# Nanobody variants against a cupin domain-containing protein

The target was a cupin domain-containing protein from the TACK group.

Target sequence: MQVEKLFSSDKSIVLLNSNDRRIGIVLLKPGENVGFHGEGAFEEKLYILRGRGKVIIGDVEREFDEGEIVQINSCKHDVINCGNDILIYVYDCKVKH

Starting nanobody, numbered sequentially along the chain: EVQLLESGGGLVQPGGSLRLSCAASGRFSSSYIMGWFRQAPGKGREFVATILGRSGYAYYGDSVKGRFTISRDNSKNTAYLQMNSLRAEDTAVYYCAAKREGRYINLETLDDAYWGQGTQVTVSS

The predicted pose of the binder on its target:
């Protein structure tokens, strides 16, 4: 049996990365963004486990809070921690070909 | 390799307005994040506003929301800070910063950014 820290030095952890599916965990400190991303066709859900933030699509924003699920389909976007605490979410992205 | 030149500072009465400009040159592009920070005498540097390169999304510090507007003109490689409803506590040297857009950037500190030399804003009656 081994016990490891989930976040030692990285801002994200990849749990699954295949041609069809990407699942991982992101931790953002207050004021941090992921960076603008989201190429190609996909369906993605963000499961907000702790904190609050914003999803940015172009110059439009939508806020989210702990306990919510954010759906993002086939668009470039960014995620920003706009709160005063750490933001932790799981992403589950189904890639379409 | 990026040079930043601020302008537009000066003396203004409380309730007045100023517009700051930051002209970028060198190896600069529209993919750079640009931001404004300020430092009052005897205080640390305070985050004012940041504008993302790709999206143009503007992100503000709590003390300036609703009063200040950051914008950019990519054809001139210039960022602007429109400061309205100025207060005495807005008195500071205002610095422009620029950083190549990337992943996991702290928009409130812009670590390892290029910095201008600053422009003085004084709000006094």
């Amino acid at each position: 049996m081994q016990v490891e820290k989930l976040f030692s030095s990285d801002k994200s952890i990849v749990l699954l990365n295949s041609n069809d599916r990407r699942i991982g965990i992101v931790l953002l400190k207050p004021g941090e963004n992921v960076g603008f991303h989201g190429e190609g066709a996909f369906e993605e859900k963000l499961y907000i486990l702790r904190g609050r933030g914003k999803v940015i699509i172009g110059d439009v924003e939508r806020e989210f809070d702990e306990g919510e699920i954010v759906q993002i389909n086939s668009c470039k976007h960014d995620v920003i921690n706009c709160g005063n605490d750490i933001l932790i979410y799981v992403y589950d992205c189904k890639v379409k070909h | 390799e990026v040079q930043l030149l601020e302008s537009g500072g000066g003396l203004v009465q409380p309730g007045g307005s100023l517009r700051l400009s930051c002209a970028a040159s060198g190896r600069f592009s529209s993919s750079y994040i640009m931001g404004w920070f300020r430092q009052a005498p005897g205080k640390g540097r305070e985050f004012v506003a940041t504008i993302l390169g790709r999206s143009g999304y503007a992100y503000y510090g709590d003390s300036v929301k609703g009063r200040f507007t950051i914008s950019r003109d990519n054809s001139k490689n210039t960022a602007y800070l429109q400061m309205n409803s100025l207060r005495a506590e807005d008195t500071a040297v205002y610095y422009c910063a620029a950083k190549r857009e990337g992943r996991y950037i702290n928009l409130e500190t812009l670590d390892d950014a290029y910095w201008g030399q600053g422009t003085q804003v004084t709000v006094s009656s």

All structures and effects on binding were computed predictions, and none was measured.

## The CDR2 and CDR3 contact surfaces

The first variant combined Y59→M in the binder's CDR2 loop with Y104→E in its CDR3 loop, and it scored far below the starting design. Y59 had only grazed the target. Y104 had rested against target K11, L28 and V34, hydrogen-bonded to S12, and paired its backbone with N33 and V34. The variant could not be placed reliably on the target. Putting a charge where a ring had covered nonpolar side chains was a plausible cause, though the two mutations were not separated.

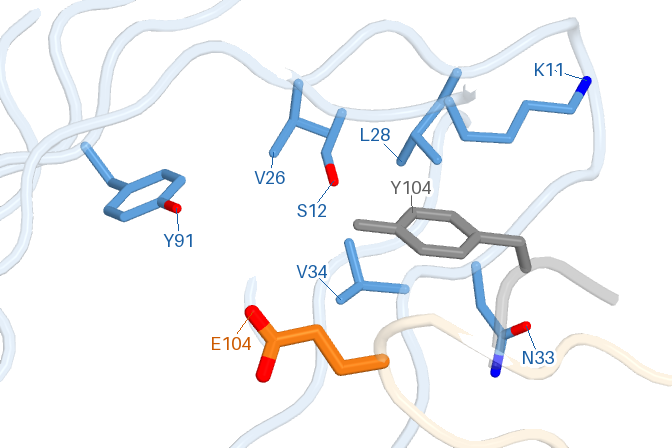
Y104→E laid onto the earlier pose near target K11, S12, L28 and V34, with the old side chain gray, the new one orange and target residues blue. In every panel, a dashed line is a polar contact in that particular model; the text counts only contacts that most of the models share.

Y57→V, made alone in CDR2 of the starting design, greatly reduced predicted binding. The tyrosine had hydrogen-bonded to target K54 and E61 while lying against I56, E61 and I80, all on strands. With valine, no dependable binding arrangement emerged. Valine is short and has no hydroxyl, which suggested that this site needed reach or polar contacts as well as a hydrophobic surface.

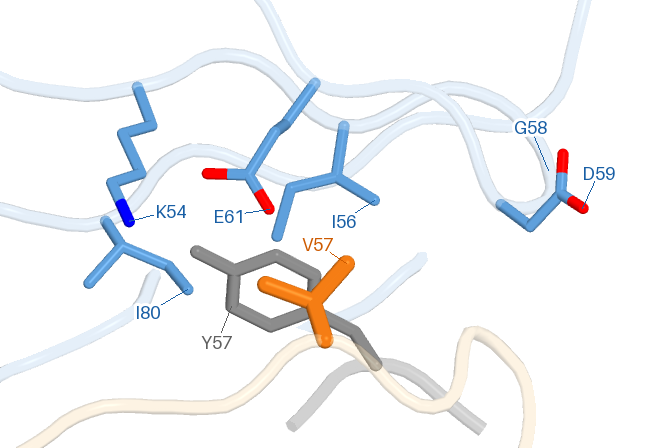
Y57→V beside target K54, I56, E61 and I80.

The CDR3 pair Y104→L and N106→Y underperformed the starting design in silico by a wide margin. Binder N106 had leaned on target E32, close to the patch covered by Y104, and the new contacts could not be assigned with confidence. Leucine kept hydrophobic character but gave up the flat ring and the hydroxyl, while tyrosine added bulk at 106. Either change could have been responsible.

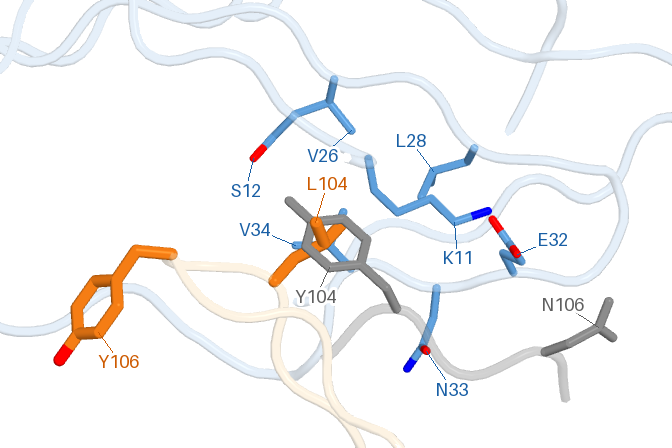
Y104→L and N106→Y laid onto the earlier pose, with target K11, S12, L28, E32 and V34.

A variant carrying I105→T and L107→R, also in CDR3, was predicted to bind much more weakly than the start. Both original residues had made backbone hydrogen bonds, I105 with target N33 and L107 with target G31, and the leucine had also nestled against N33 and I80. The variant's position on the target was uncertain. A long, charged arginine may have suited the surface by I80 poorly, but it was not tested alone.

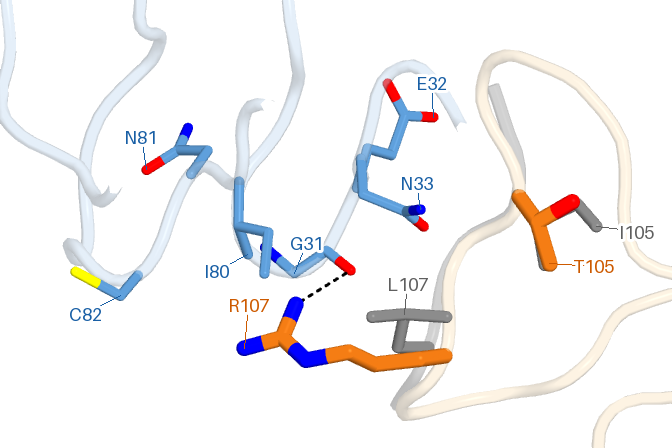
L107→R and I105→T near target G31, N33 and I80.

Predicted binding was also sharply reduced from the start by S55→L in CDR2 together with L107→Q in CDR3. The small binder S55 had sat against target G58, and no trustworthy complex was obtained after the change. Leucine might have crowded that spot, or the polar glutamine might have been a poor substitute for leucine beside target I80.

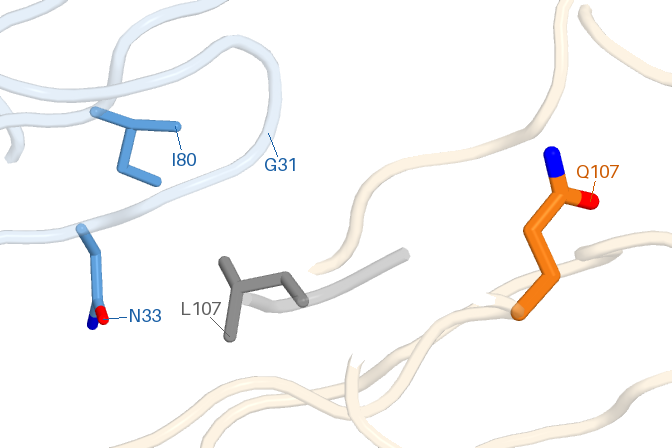
L107→Q laid onto the earlier pose beside target G31, N33 and I80.

Y104→F with L107→V scored far below the starting design. These were conservative CDR3 mutations, yet they left the binding geometry unresolved. Phenylalanine lacks the hydroxyl available for bonding to target S12, and valine has less reach than leucine toward target N33 and I80. Keeping the general class of both side chains was evidently not enough.

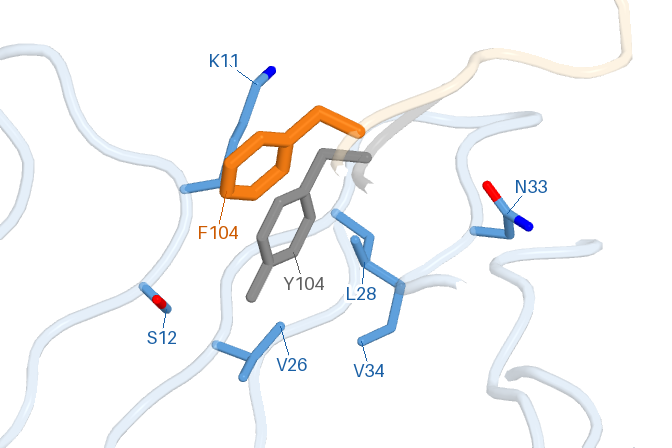
Y104→F laid onto the earlier pose among target K11, S12, L28 and V34.

Together, Y57→K in CDR2 and R103→K in CDR3 were predicted to be very harmful to the starting design. Binder R103 had touched target V34 and G35 and hydrogen-bonded to the V34 backbone. No reliable placement was found for the variant. Lysine at 103 kept the charge but changed the hydrogen-bonding geometry, while lysine at 57 removed the ring and may have brought a like charge near target K54.

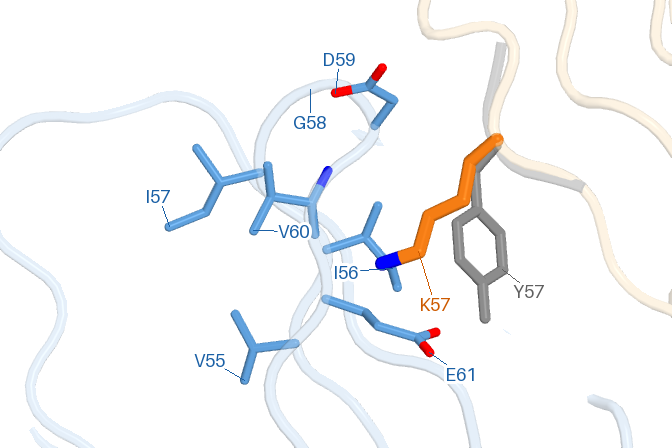
Y57→K laid onto the earlier pose near target I56, G58 and E61.

## Around target F36

The variant with R54→A in CDR2 and E101→Y in CDR3 fell far below the start in silico. Both binder positions had faced F36 in a target loop, R54 lying against it and E101 only brushing it. The new complex was too uncertain to interpret. Alanine probably removed useful cover from the phenyl ring, although the larger residue at 101 could also have interfered.

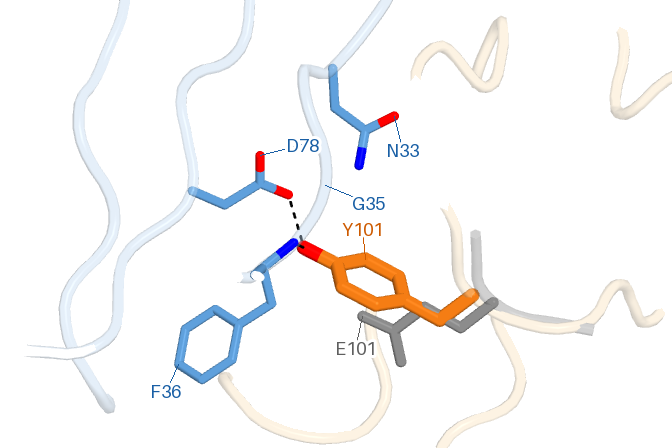
E101→Y near target N33, G35, F36 and D78.

R54→Y alone improved predicted binding over the start, and this variant became the best design so far. Like the arginine, the tyrosine lay against target F36, so the gain plausibly came from a better match between aromatic rings. Neighbouring contacts shifted too. Binder Y57 settled against target K54 but lost its hydrogen bond to E61, binder Y59 closed in on target G31, and binder E101 came near the like charge of target D78.

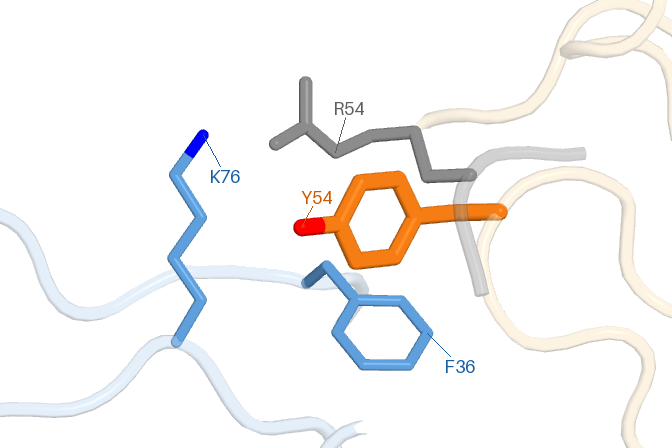
R54→Y with target F36 and K76.

## Along target G31 to G35

Added to the Y54 design, the CDR3 mutation E108→G greatly reduced predicted binding. The glutamate had rested on target G31, and the glycine variant had no well-defined position on the target. Glycine removes the side chain and frees the backbone, so either lost contact or a looser loop could have mattered in this sequence.

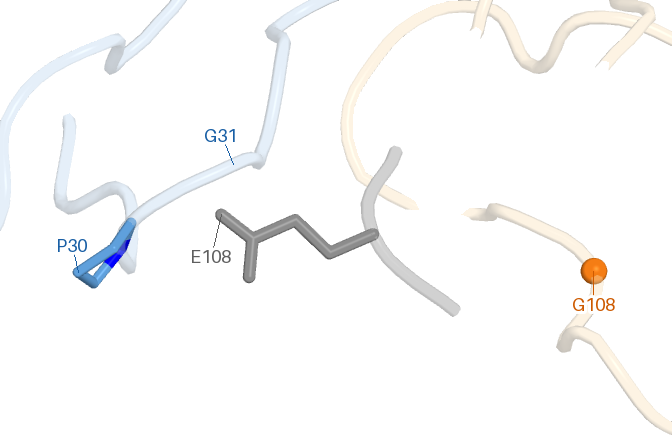
E108→G laid onto the earlier pose beside target P30 and G31.

Y59→W in CDR2 with G102→A in CDR3 scored far below the Y54 design. Here the new contacts could be read. Y59 had lain against target G31 and C82, whereas tryptophan met K54, I80 and C82. Binder Y57 lost its packing against target K54 and regained its hydrogen bond to E61. Position 102 stayed marginal, skimming target V34 and G35 as glycine and only G35 as alanine. The larger ring may have competed with Y57, or alanine may have strained CDR3.

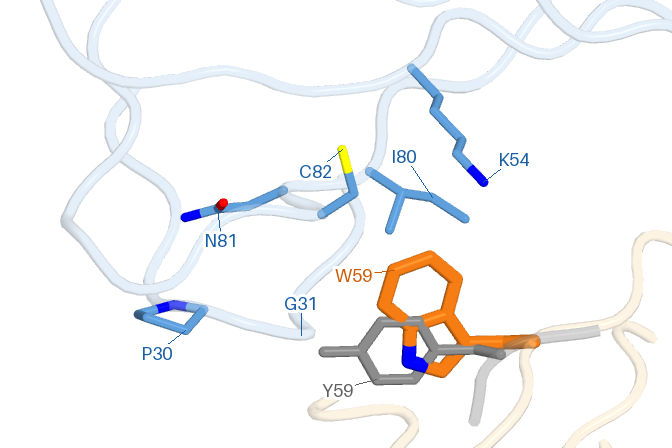
Y59→W among target G31, K54, I80 and C82.

With Y59→V and Y104→E, the nanobody was predicted to bind far more weakly than the Y54 design. The mutations removed the rings that had covered target G31 and C82 on one side and K11, L28 and V34 on the other, and no credible complex remained. This echoed the first variant, again without showing how much each position contributed.

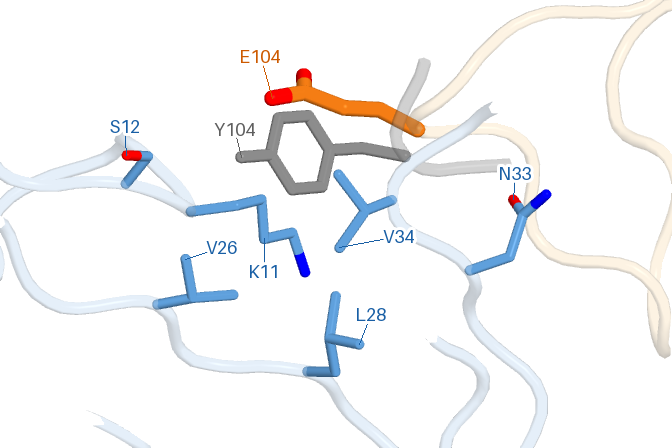
Y104→E laid onto the earlier pose near target K11, L28, N33 and V34.

G102→N on its own was predicted to be strongly harmful to the Y54 design. The glycine had made only glancing contact with target V34 and G35, so lost contacts did not explain why the variant could not be placed reliably. Glycine allows tight turns in little space, and CDR3 may have depended on that, a reading also consistent with the earlier alanine variant.

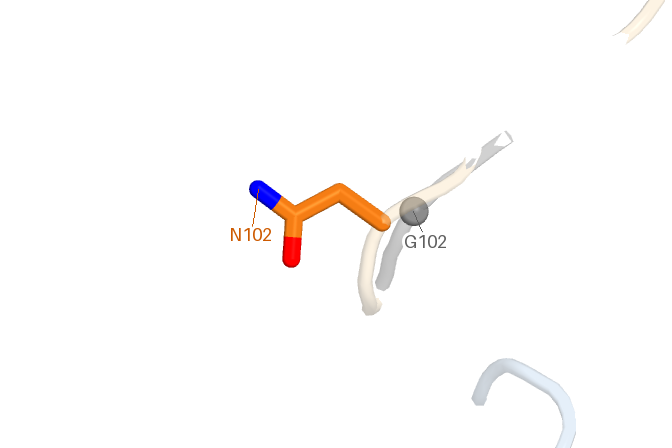
G102→N, with no target residue close enough to be drawn.

The CDR3 pair I105→T and E108→G outperformed the Y54 design in silico, and both mutations joined Y54 in the best design so far. T105 kept the hydrogen bonds that the isoleucine backbone had made with target N33, while G108 retained only a faint contact with target G31. Since E108→G alone had scored far lower, threonine made the difference when glycine was present. The contacts did not reveal why, and threonine's effect alone remained unknown.

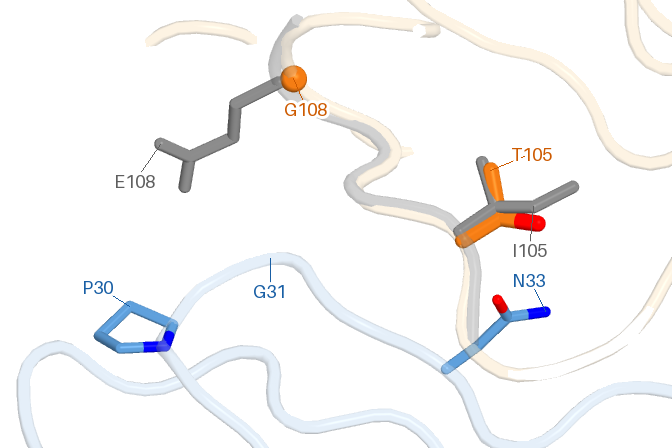
I105→T and E108→G near target P30, G31 and N33.

## Target N33 and the F36, I56 and D78 patch

S55→V in CDR2 with T105→N in CDR3 scored above the design carrying Y54, T105 and G108, and both were carried forward. S55 had by then only skimmed target I56 and G58, whereas valine fitted against F36, I56 and D78. N105 preserved the backbone bonds to target N33 and added a hydrogen bond through its side chain. Elsewhere, binder E101 gained a hydrogen bond to the target F36 backbone and binder L107 settled onto target G31, while binder R103 and N106 lost their packing on target G35 and E32, respectively. Better nonpolar filling and the added polar bonds were both plausible contributors.

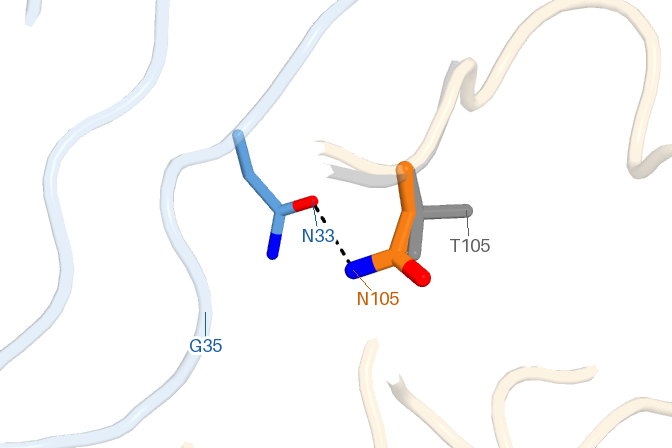
T105→N beside target N33 and G35.

Y54→R with V55→S, which restored the starting CDR2 residues, reduced predicted binding relative to this new best design. Arginine still lay against target F36, but serine gave up valine's packing and merely brushed I56 and G58. Binder N106 recovered its contact with target E32. The result supported an aromatic and a compact hydrophobic residue as a pair on this patch, and Y54 and V55 stayed.

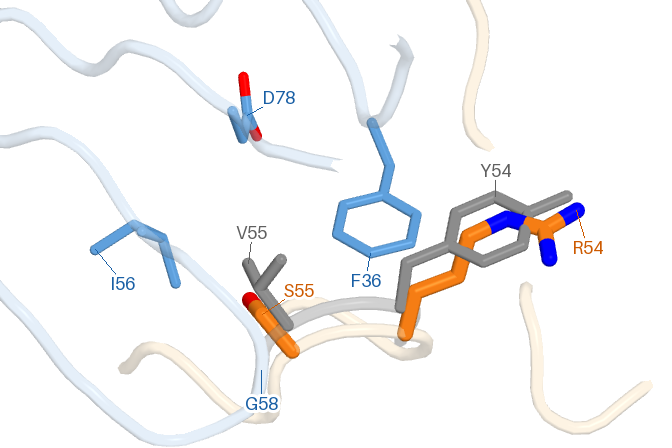
V55→S and Y54→R with target F36, I56, G58 and D78.

## Around target V34

L52→T in CDR2 combined with R103→I in CDR3 scored far below the best design so far. L52 had been seated against target N33 and I80, while R103 by this stage only grazed V34 and H37. The variant gave no dependable view of its contacts. A shorter, more polar threonine may have weakened the packing on target I80, or the branched isoleucine may have altered CDR3.

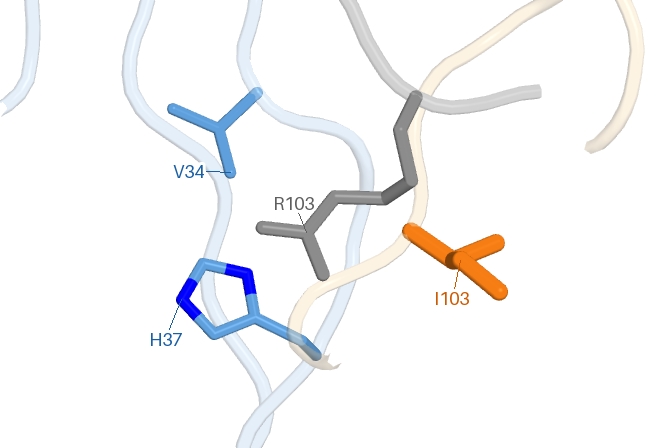
R103→I near target V34 and H37.

The adjacent CDR3 mutations R103→F and Y104→W left predicted binding far below that of the best design so far. Unlike the lightly engaged R103, Y104 had still covered target K11, L28 and V34 and hydrogen-bonded to S12. How the variant would sit was unclear. Tryptophan is bulkier and lacks tyrosine's hydroxyl, so it may have fitted poorly, although phenylalanine at 103 could have shared the blame.

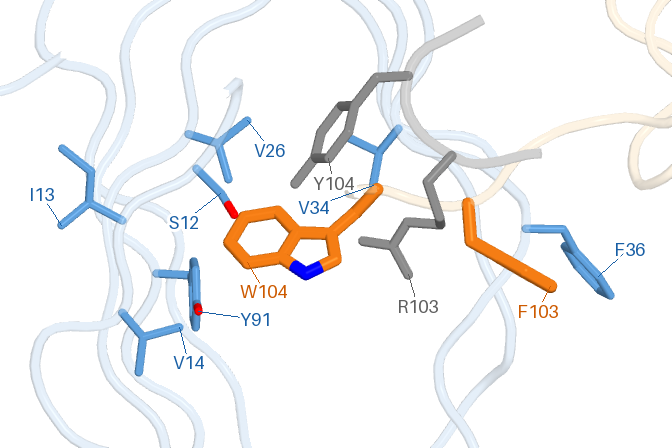
Y104→W and R103→F laid onto the earlier pose near target S12, V26, V34 and F36.

## The whole interface

The best design overall carried R54→Y, S55→V, I105→N (by way of threonine) and E108→G. It was predicted to bind much more tightly than the starting nanobody, and its interface was modelled with confidence.

Final sequence: EVQLLESGGGLVQPGGSLRLSCAASGRFSSSYIMGWFRQAPGKGREFVATILGYVGYAYYGDSVKGRFTISRDNSKNTAYLQMNSLRAEDTAVYYCAAKREGRYNNLGTLDDAYWGQGTQVTVSS

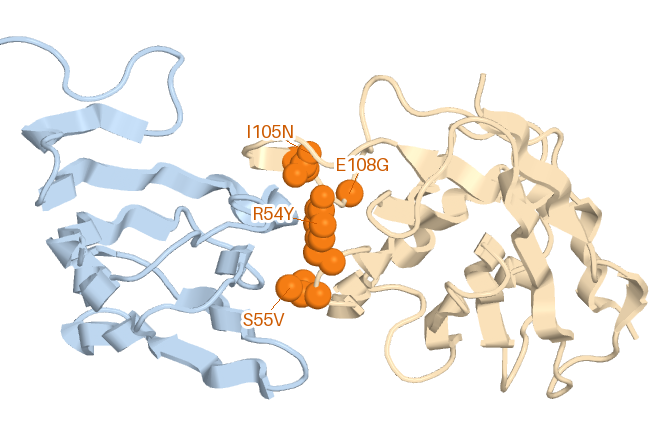
The final complex, with the target pale blue, the binder pale orange and the side chains that differ from the start shown as orange spheres.

The predictions favored a CDR3 whose backbone paired with target G31, N33 and V34 through binder positions 104, 105 and 107. The preferred side chains were tyrosine at 104, covering target K11, L28 and V34 and bonding to S12, a polar asparagine at 105 facing target N33, and leucine at 107 against target G31. Every variant that replaced Y104 or L107 scored far lower, though each also carried another mutation. Binder E101 added a bond to the target F36 backbone despite the nearby charge of D78.

In CDR2, the predictions favored aromatic and hydrophobic cover: tyrosine at 54 on target F36, a compact valine at 55 against F36, I56 and D78, and tyrosine at 57 across K54, I56, E61 and I80. Single mutations supported the choices at 54 and 57 most directly. Binder L52, on target N33 and I80, and binder Y59, on target G31, completed the surface.

The changes to avoid, on this computed evidence, were shortening Y57, replacing G102 and, less certainly, putting charged residues at binder positions 57, 104 or 107. Glycine at 108 was favored only alongside threonine or asparagine at 105, so those two positions were best judged together.